Nanobody variants against a Clostridiaceae anti-sigma F factor antagonist

This site on the anti-sigma F factor antagonist from Clostridiaceae poses a problem of mixed chemistry. Its helices and loops present hydrocarbon side chains and bare glycine backbone alongside acidic and basic residues, and a binder has to cover that surface without stranding polar groups away from water. The binder here is a nanobody (VHH). None of its variants has been made or assayed, so all structures and binding outcomes are predictions.

Target sequence: MYLKFSKKDNTIIVMMSGELDHHSAENVRIKIDNKIDEFGSKNLIFDFSDVNFMDSSGIGIILGRYKKINEYGGKVAIVNLKPHIKRVFELGGLFKIIKEYESVEEAISNF

Starting nanobody: QVQLQESGGGLVQAGGSLRLSCAASERLFSYSLLGWYRQAPGKEREFVATITYGGSTIYADSVKGRFTISRDNAKNTVYLQMNSLKPEDTAVYYCAAFLFEGGQWYEYWGQGTQVTVSS

Numbering is sequential along each chain and follows no antibody scheme. Each variant is compared with the parent sequence, meaning the best design up to that point. Every change is in the nanobody.

1. The first variant has methionine in place of Thr52 in CDR2 and arginine in place of Trp105 in CDR3. The threonine rests against target Ile59, and the tryptophan against target Val88. Predicted recognition of the target is poorer, and the parent sequence stays. No reliable bound arrangement emerges, so there are no new contacts to explain the loss or assign it to either change.

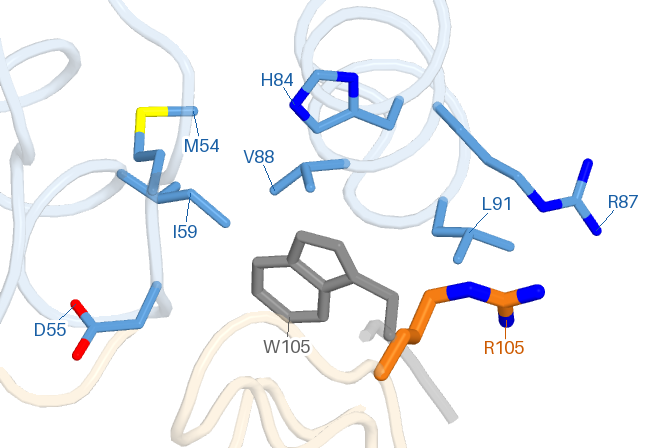
Arginine in place of Trp105 near target Arg87, Val88 and Leu91, with the old side chain gray, the new one orange and target residues blue. In every panel, a dashed line is a polar contact in that particular model; the description keeps to bonds found in a majority of the models.

2. Asparagine goes in place of Leu33 in CDR1, and tyrosine in place of Phe98 in CDR3. The leucine grazes target Ser56, Ile59 and Gly92, while the phenylalanine lies on target Leu91. Grafting these onto the parent sequence loosens its predicted grip, and neither is kept. The modelled complex is too uncertain to read, though added polarity may suit these largely nonpolar surroundings poorly.

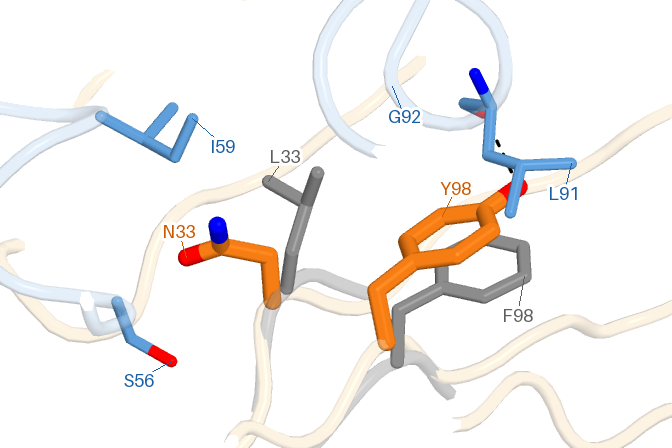
Asparagine in place of Leu33 and tyrosine in place of Phe98, with target Ser56, Ile59, Leu91 and Gly92.

3. This variant has arginine in place of Gly103, a CDR3 residue with no lasting target contact. It is predicted to bind better and becomes the parent sequence. Arg103 forms a salt bridge with target Glu19 and lies against target Phe53, while nanobody Ser56 eases off target Leu63. The gain probably comes from a long side chain reaching surface that glycine cannot.

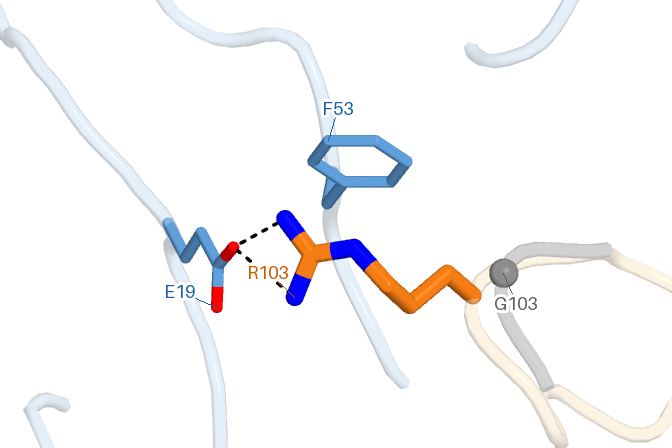
Arginine in place of Gly103, with target Glu19 and Phe53.

4. CDR1 receives proline in place of Phe29, which has no steady target contact, and asparagine in place of Tyr31, which only brushes target Ser56. Modelled binding moves upward, and both changes carry forward. Pro29 stays out of contact, but Asn31 rests on target Asp55 and hydrogen-bonds to it. The backbones of nanobody Asn31 and Ser32 bond to target Ser56, Leu33 settles on target Ile59, and Arg103 fits more closely against target Glu19. A short hydrogen-bond donor plausibly lets the loop sit closer, and proline may help by stiffening it.

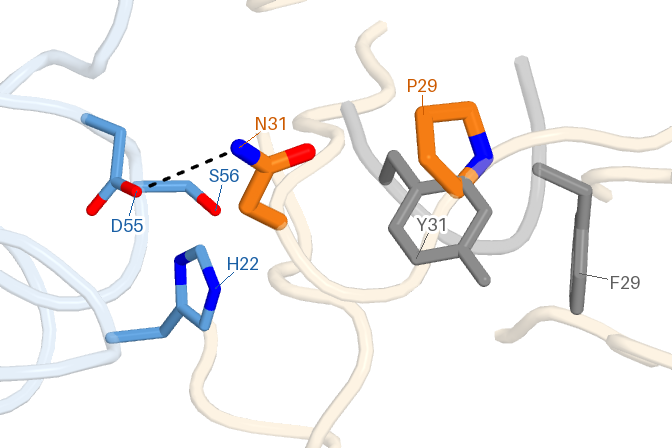
Proline in place of Phe29 and asparagine in place of Tyr31, with target His22, Asp55 and Ser56.

5. CDR3 takes tyrosine in place of Arg103 and leucine in place of Trp105. The arginine pairs with target Glu19 and covers Phe53, while the tryptophan now lies on target Val88 and Leu91. The computed effect on binding is an increase, so both changes join the parent sequence. Tyr103 covers the same target residues without a salt bridge, and Leu105 only skims target Arg87, Val88 and Leu91. These lighter contacts do not explain the gain, and neither change can be credited alone.

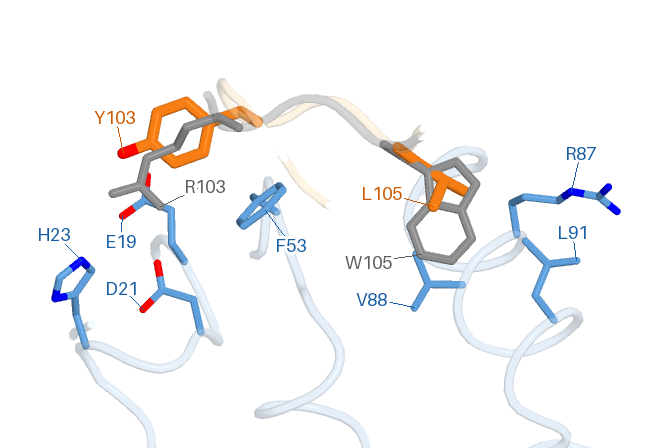
Tyrosine in place of Arg103 and leucine in place of Trp105, with target Glu19, Phe53, Arg87, Val88 and Leu91.

6. The change here is tyrosine in place of Thr57, a CDR2 residue in glancing contact with target Leu63. Predicted recognition is about the same, and the parent sequence keeps threonine. The tyrosine ring also only grazes that leucine, which suggests that extra bulk here finds little to engage.

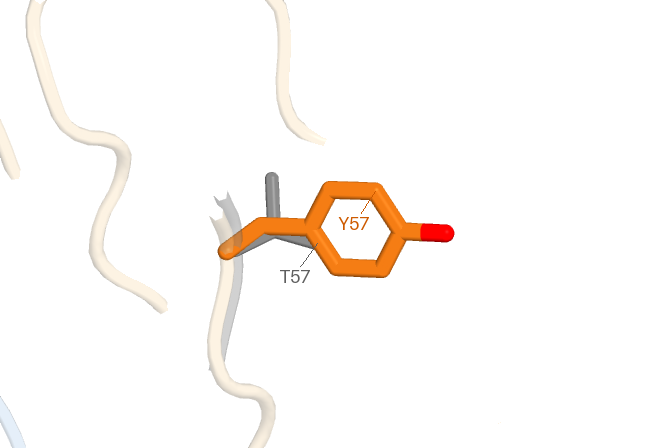
Tyrosine in place of Thr57, with no target residue close enough to be drawn.

7. This variant has asparagine in place of Ile58 and isoleucine in place of Phe98. Ile58, in CDR2, sits against target Leu63, Gly93 and Leu94, and Phe98 against target Leu91. The pair loosens the modelled grip and is set aside. Ile98 still meets target Leu91. Asn58 keeps target Leu63 and hydrogen-bonds to the backbone of target Gly92 and Gly93, but leaves Leu94, and framework Phe47 parts from target Lys96. The new bonds may not repay the cost of stripping water from an amide, though Ile98 could share the blame.

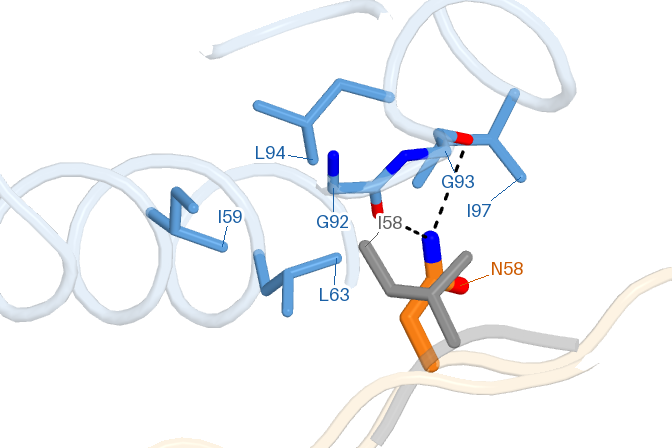
Asparagine in place of Ile58, with target Leu63, Gly92, Gly93 and Leu94.

8. Lysine goes in place of Phe98, which touches target Leu91, and arginine in place of Tyr103, which touches target Glu19 and Phe53. The variant is predicted to bind far worse and is dropped. Arg103 regains its salt bridge to target Glu19 and Lys98 lies along target Leu91, but Asn31 loses its bond to target Asp55 and Phe100 lifts from target Met54. Since arginine serves well at 103 in variant 3, the likelier cause is the lysine charge beside a hydrophobic residue.

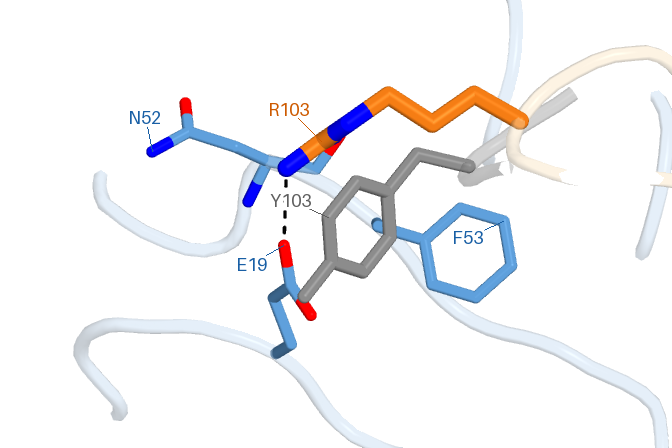
Arginine in place of Tyr103, with target Glu19, Asn52 and Phe53.

9. Arginine in place of Tyr103 now comes with arginine in place of Gln104. The tyrosine covers target Glu19 and Phe53, and the glutamine hardly reaches the latter. Modelled binding moves neither up nor down to any real degree, so the parent sequence stands. Arg103 keeps both contacts and adds the salt bridge, Arg104 remains peripheral, and Thr52 slips off target Ser56. This tolerance points further to Lys98 as the trouble in variant 8.

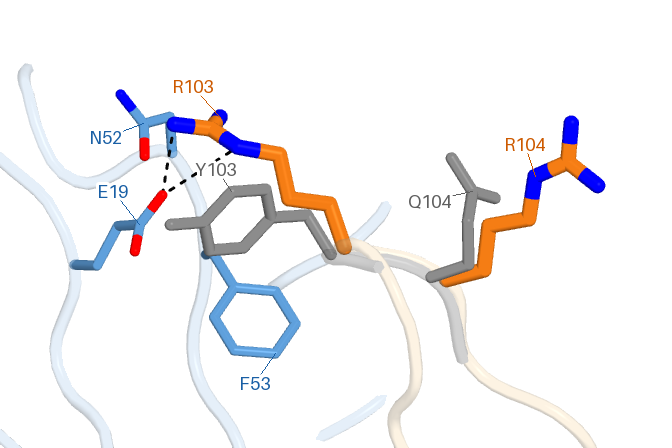
Arginine in place of both Tyr103 and Gln104, with target Glu19, Asn52 and Phe53.

10. This variant has arginine in place of Asn31 and aspartate in place of Glu107. The asparagine bonds to target Asp55 and Ser56, while the CDR3 glutamate pairs with target Arg87 and leans on Leu91. The predicted effect is a large decrease in binding, and neither change is kept. Arg31 forms a salt bridge with target Asp55, reaches Phe53 and retains the backbone bond. Asp107 still pairs with target Arg87 but loses Leu91, and Phe100 leaves target Met54. Both charges are matched, so side-chain length and fit probably account for the loss.

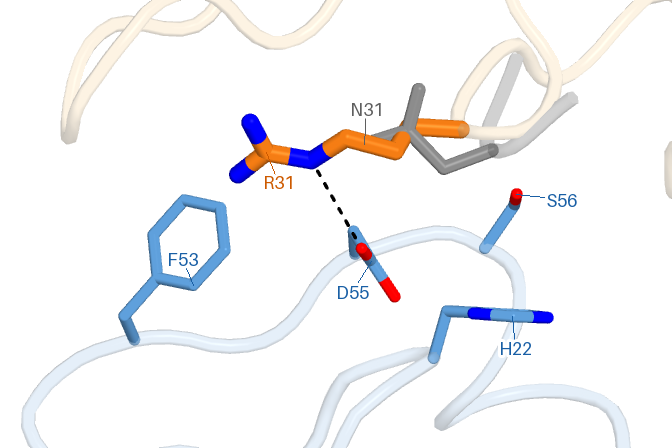
Arginine in place of Asn31, with target His22, Phe53, Asp55 and Ser56.

11. The sole change is methionine in place of Phe100, whose ring in CDR3 nestles among target Phe53, Met54, Asp55 and Val88. Predicted recognition is far poorer, and phenylalanine stays. Met100 touches only target Phe53 and His84. Asn31 loses its hydrogen bonds to target Asp55 and Ser56, and Tyr103 shifts from target Glu19 to Asn52. The flat, rigid ring appears both to fill this spot and to hold neighboring contacts in register, which a flexible chain does less well.

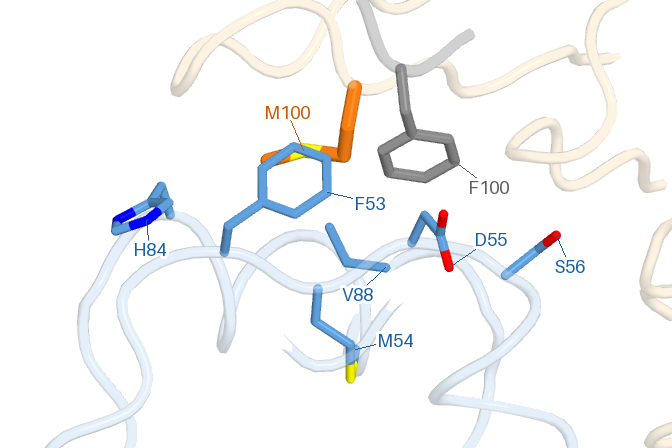
Methionine in place of Phe100, with target Phe53, Met54, Asp55, His84 and Val88.

12. CDR2 takes leucine in place of Thr52, which meets target Ser56 and Ile59, and serine in place of Ile58, which meets target Leu63, Gly93 and Leu94. Grafting these on greatly loosens the predicted grip, and the parent sequence stays. Leu52 retains only target Ser56, and Ser58 just brushes target Gly92. Thr50 loses its hydrogen bond to that glycine's backbone, while Phe47 and Glu107 come away from target Lys96 and Leu91, respectively. Small, polar serine probably leaves the hydrophobic patch uncovered, although the leucine may also cost something.

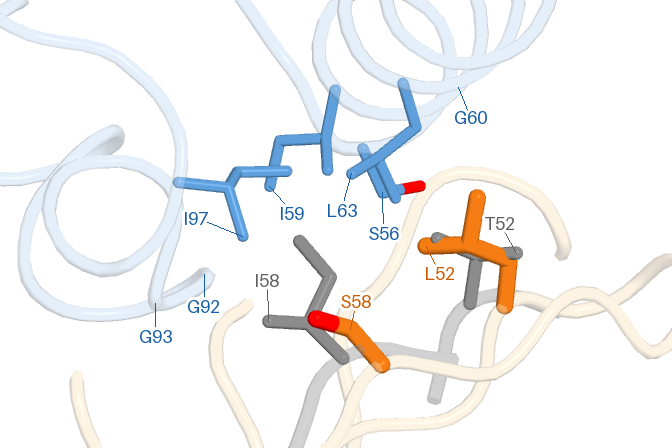
Leucine in place of Thr52 and serine in place of Ile58, with target Ser56, Ile59, Leu63, Gly92 and Gly93.

13. Tyrosine returns in place of Asn31, the hydrogen-bond partner of target Asp55 and Ser56. The variant is expected to bind worse and is dropped. Tyr31 lies against target His22 and Asp55 and keeps the backbone bond to target Ser56, but the bond to Asp55 is gone. A new one from Tyr103 to target Glu19 evidently does not compensate. Because Pro29 remains, this comparison isolates a benefit of asparagine, probably its compact fit and its bond to the aspartate.

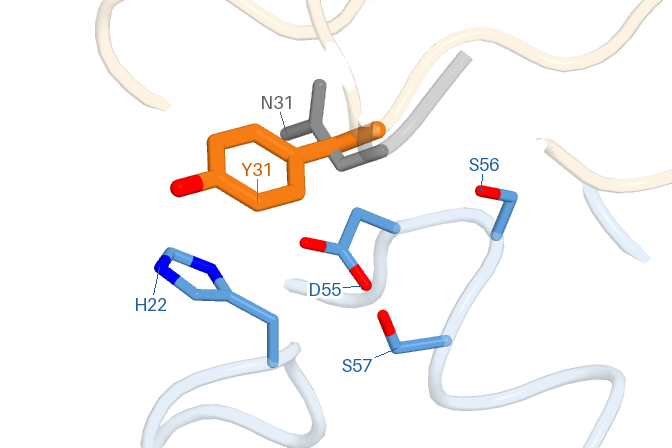
Tyrosine in place of Asn31, with target His22, Asp55, Ser56 and Ser57.

14. This variant has lysine in place of the nanobody's Ser56, which skims target Gly60 and Leu63, and methionine in place of Ile58, which covers target Leu63, Gly93 and Leu94. Modelled binding moves sharply downward, and neither change carries forward. Lys56 rests on target Gly60 and bonds to its backbone. Met58 touches target Leu63, Leu94 and Ile97 but not Gly93, and Thr52 loses target Ile59. Isoleucine's branched shape may matter beyond its hydrophobicity, but the lysine's share cannot be separated.

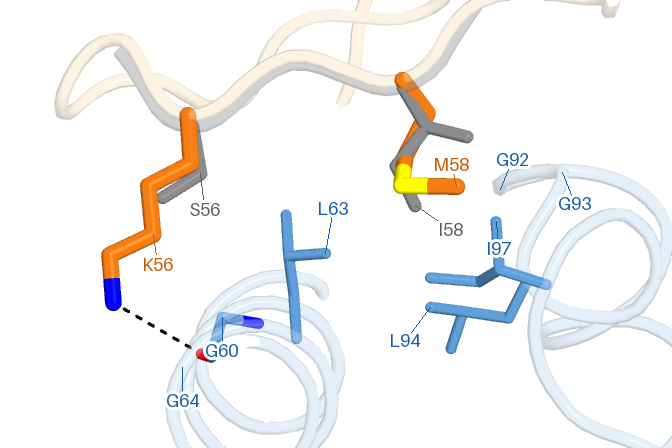
Lysine in place of nanobody Ser56 and methionine in place of Ile58, with target Gly60, Leu63, Gly93, Leu94 and Ile97.

15. Leucine goes in place of Phe98, which rests on target Leu91. The computed effect on binding is essentially none, and the parent sequence keeps phenylalanine. Leu98 holds the same contact, joined by nanobody Trp109, while Leu105 gains target Arg87 and Thr52 loses target Ser56. Position 98 seems to need nonpolar bulk more than an aromatic ring.

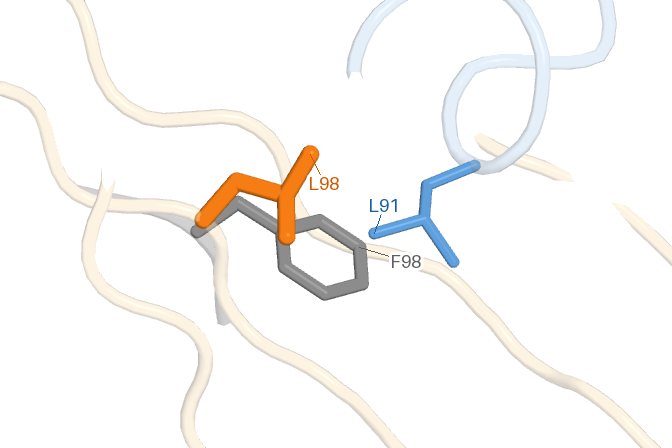
Leucine in place of Phe98, with target Leu91.

16. CDR3 receives lysine in place of Tyr103, which lies on target Glu19 and Phe53, and phenylalanine in place of Gln104, which grazes target Phe53. Predicted recognition is intact but no better, so the parent sequence stands. Lys103 covers both residues and forms a salt bridge with the glutamate, Phe104 stays marginal, and Thr52 leaves target Ser56. As in variant 9, a long basic side chain appears able to stand in for tyrosine.

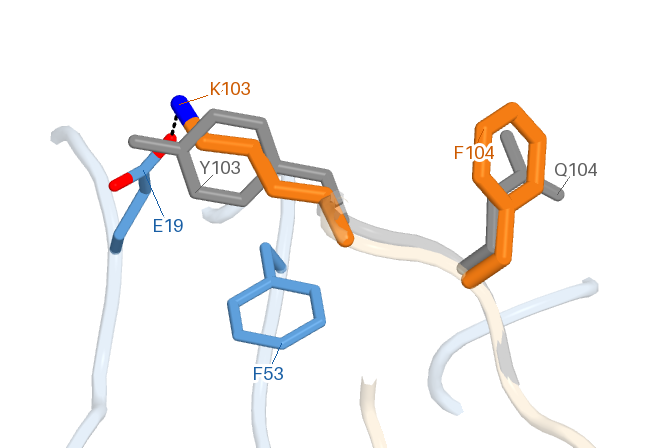
Lysine in place of Tyr103 and phenylalanine in place of Gln104, with target Glu19 and Phe53.

17. This variant has histidine in place of Thr52 and glutamine in place of Ile58. The threonine meets target Ser56 and Ile59, and the isoleucine target Leu63, Gly93 and Leu94. Together the changes loosen the predicted grip severely and are discarded. His52 preserves the threonine's contacts, and nanobody Tyr53 gains target His22 and Ser56. However, Gln58 keeps only target Leu63, and Phe47 and Glu107 again lose target Lys96 and Leu91. Poorer coverage by a polar residue at 58 is the likely thread shared with variants 7 and 12.

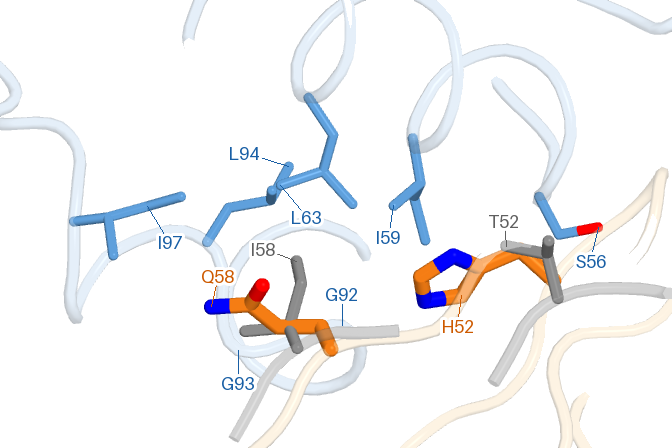
Histidine in place of Thr52 and glutamine in place of Ile58, with target Ser56, Ile59, Leu63, Gly93 and Leu94.

18. Serine goes in place of Phe100, and phenylalanine in place of Glu107. The original ring contacts target Phe53, Met54, Asp55 and Val88, and the glutamate engages target Arg87 and Leu91. The variant is predicted to bind much worse and is dropped. Ser100 touches target Phe53 and hydrogen-bonds to Asp55 but gives up Met54 and Val88. Phe107 keeps target Leu91 without the salt bridge to Arg87, and packing by nanobody Asn31 and Thr52 falls away. The missing ring could explain much of this, given variant 11, and the lost charge pair may add to it.

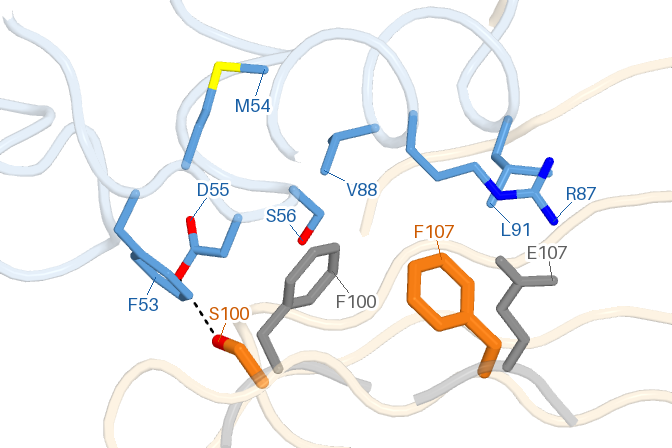
Serine in place of Phe100 and phenylalanine in place of Glu107, with target Phe53, Met54, Asp55, Arg87, Val88 and Leu91.

19. This variant has methionine in place of Tyr103, which covers target Glu19 and Phe53, and lysine in place of Leu105, which skims target Arg87, Val88 and Leu91. Modelled binding moves steeply downward, and the parent sequence stays. Met103 keeps the tyrosine's contacts and adds target Asn52. Lys105 lies on target Val88 with its positive charge close to target Arg87, making repulsion the likeliest cause, although the change is not tested alone.

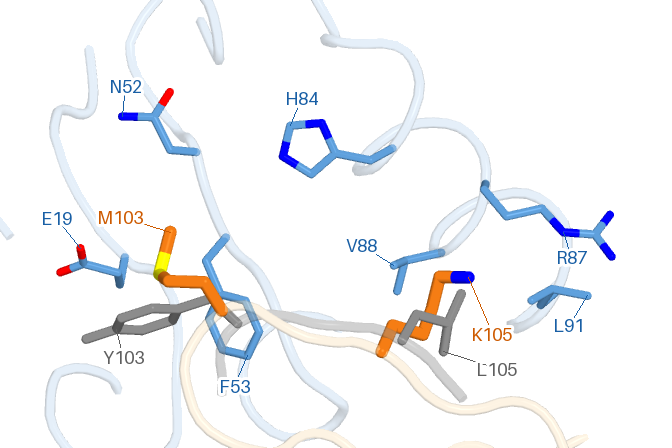
Methionine in place of Tyr103 and lysine in place of Leu105, with target Glu19, Asn52, Phe53, Arg87 and Val88.

The best design overall is variant 5, which is predicted to bind far better than the start and has a confidently modelled interface. It differs from the start by Pro29, Asn31, Tyr103 and Leu105.

Final nanobody: QVQLQESGGGLVQAGGSLRLSCAASERLPSNSLLGWYRQAPGKEREFVATITYGGSTIYADSVKGRFTISRDNAKNTVYLQMNSLKPEDTAVYYCAAFLFEGYQLYEYWGQGTQVTVSS

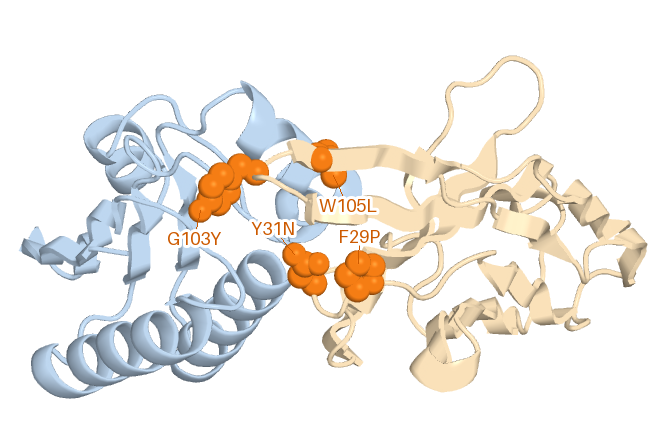
The whole final complex, with the target pale blue, the nanobody pale orange and the side chains that differ from the start as orange spheres.

The predictions favor a binder with well-fitted hydrophobic anchors. Phe100 has the most direct support, with its ring among target Phe53, Met54, Asp55 and Val88. Ile58 covers target Leu63, Gly93 and Leu94, and every variant replacing it fares worse, though always alongside a second change. Position 98 accepts phenylalanine or leucine against target Leu91.

Around these anchors, the favored design has a compact hydrogen-bonding asparagine at 31 for target Asp55 and a glutamate at 107 for target Arg87. Nanobody Tyr37 and Thr50 bond to the backbone of target Leu91 and Gly92, with Phe47 lying alongside, but these positions are never varied. Position 103 suits a side chain long enough to span target Glu19 and Phe53, whether tyrosine, arginine or lysine, while the changes tried at 57 and 104 offer little. The predictions argue against positive charge at 98 or 105, polar residues at 58, bulky residues at 31 and removal of the ring at 100. Here, a new hydrogen bond or salt bridge seldom makes up for lost packing.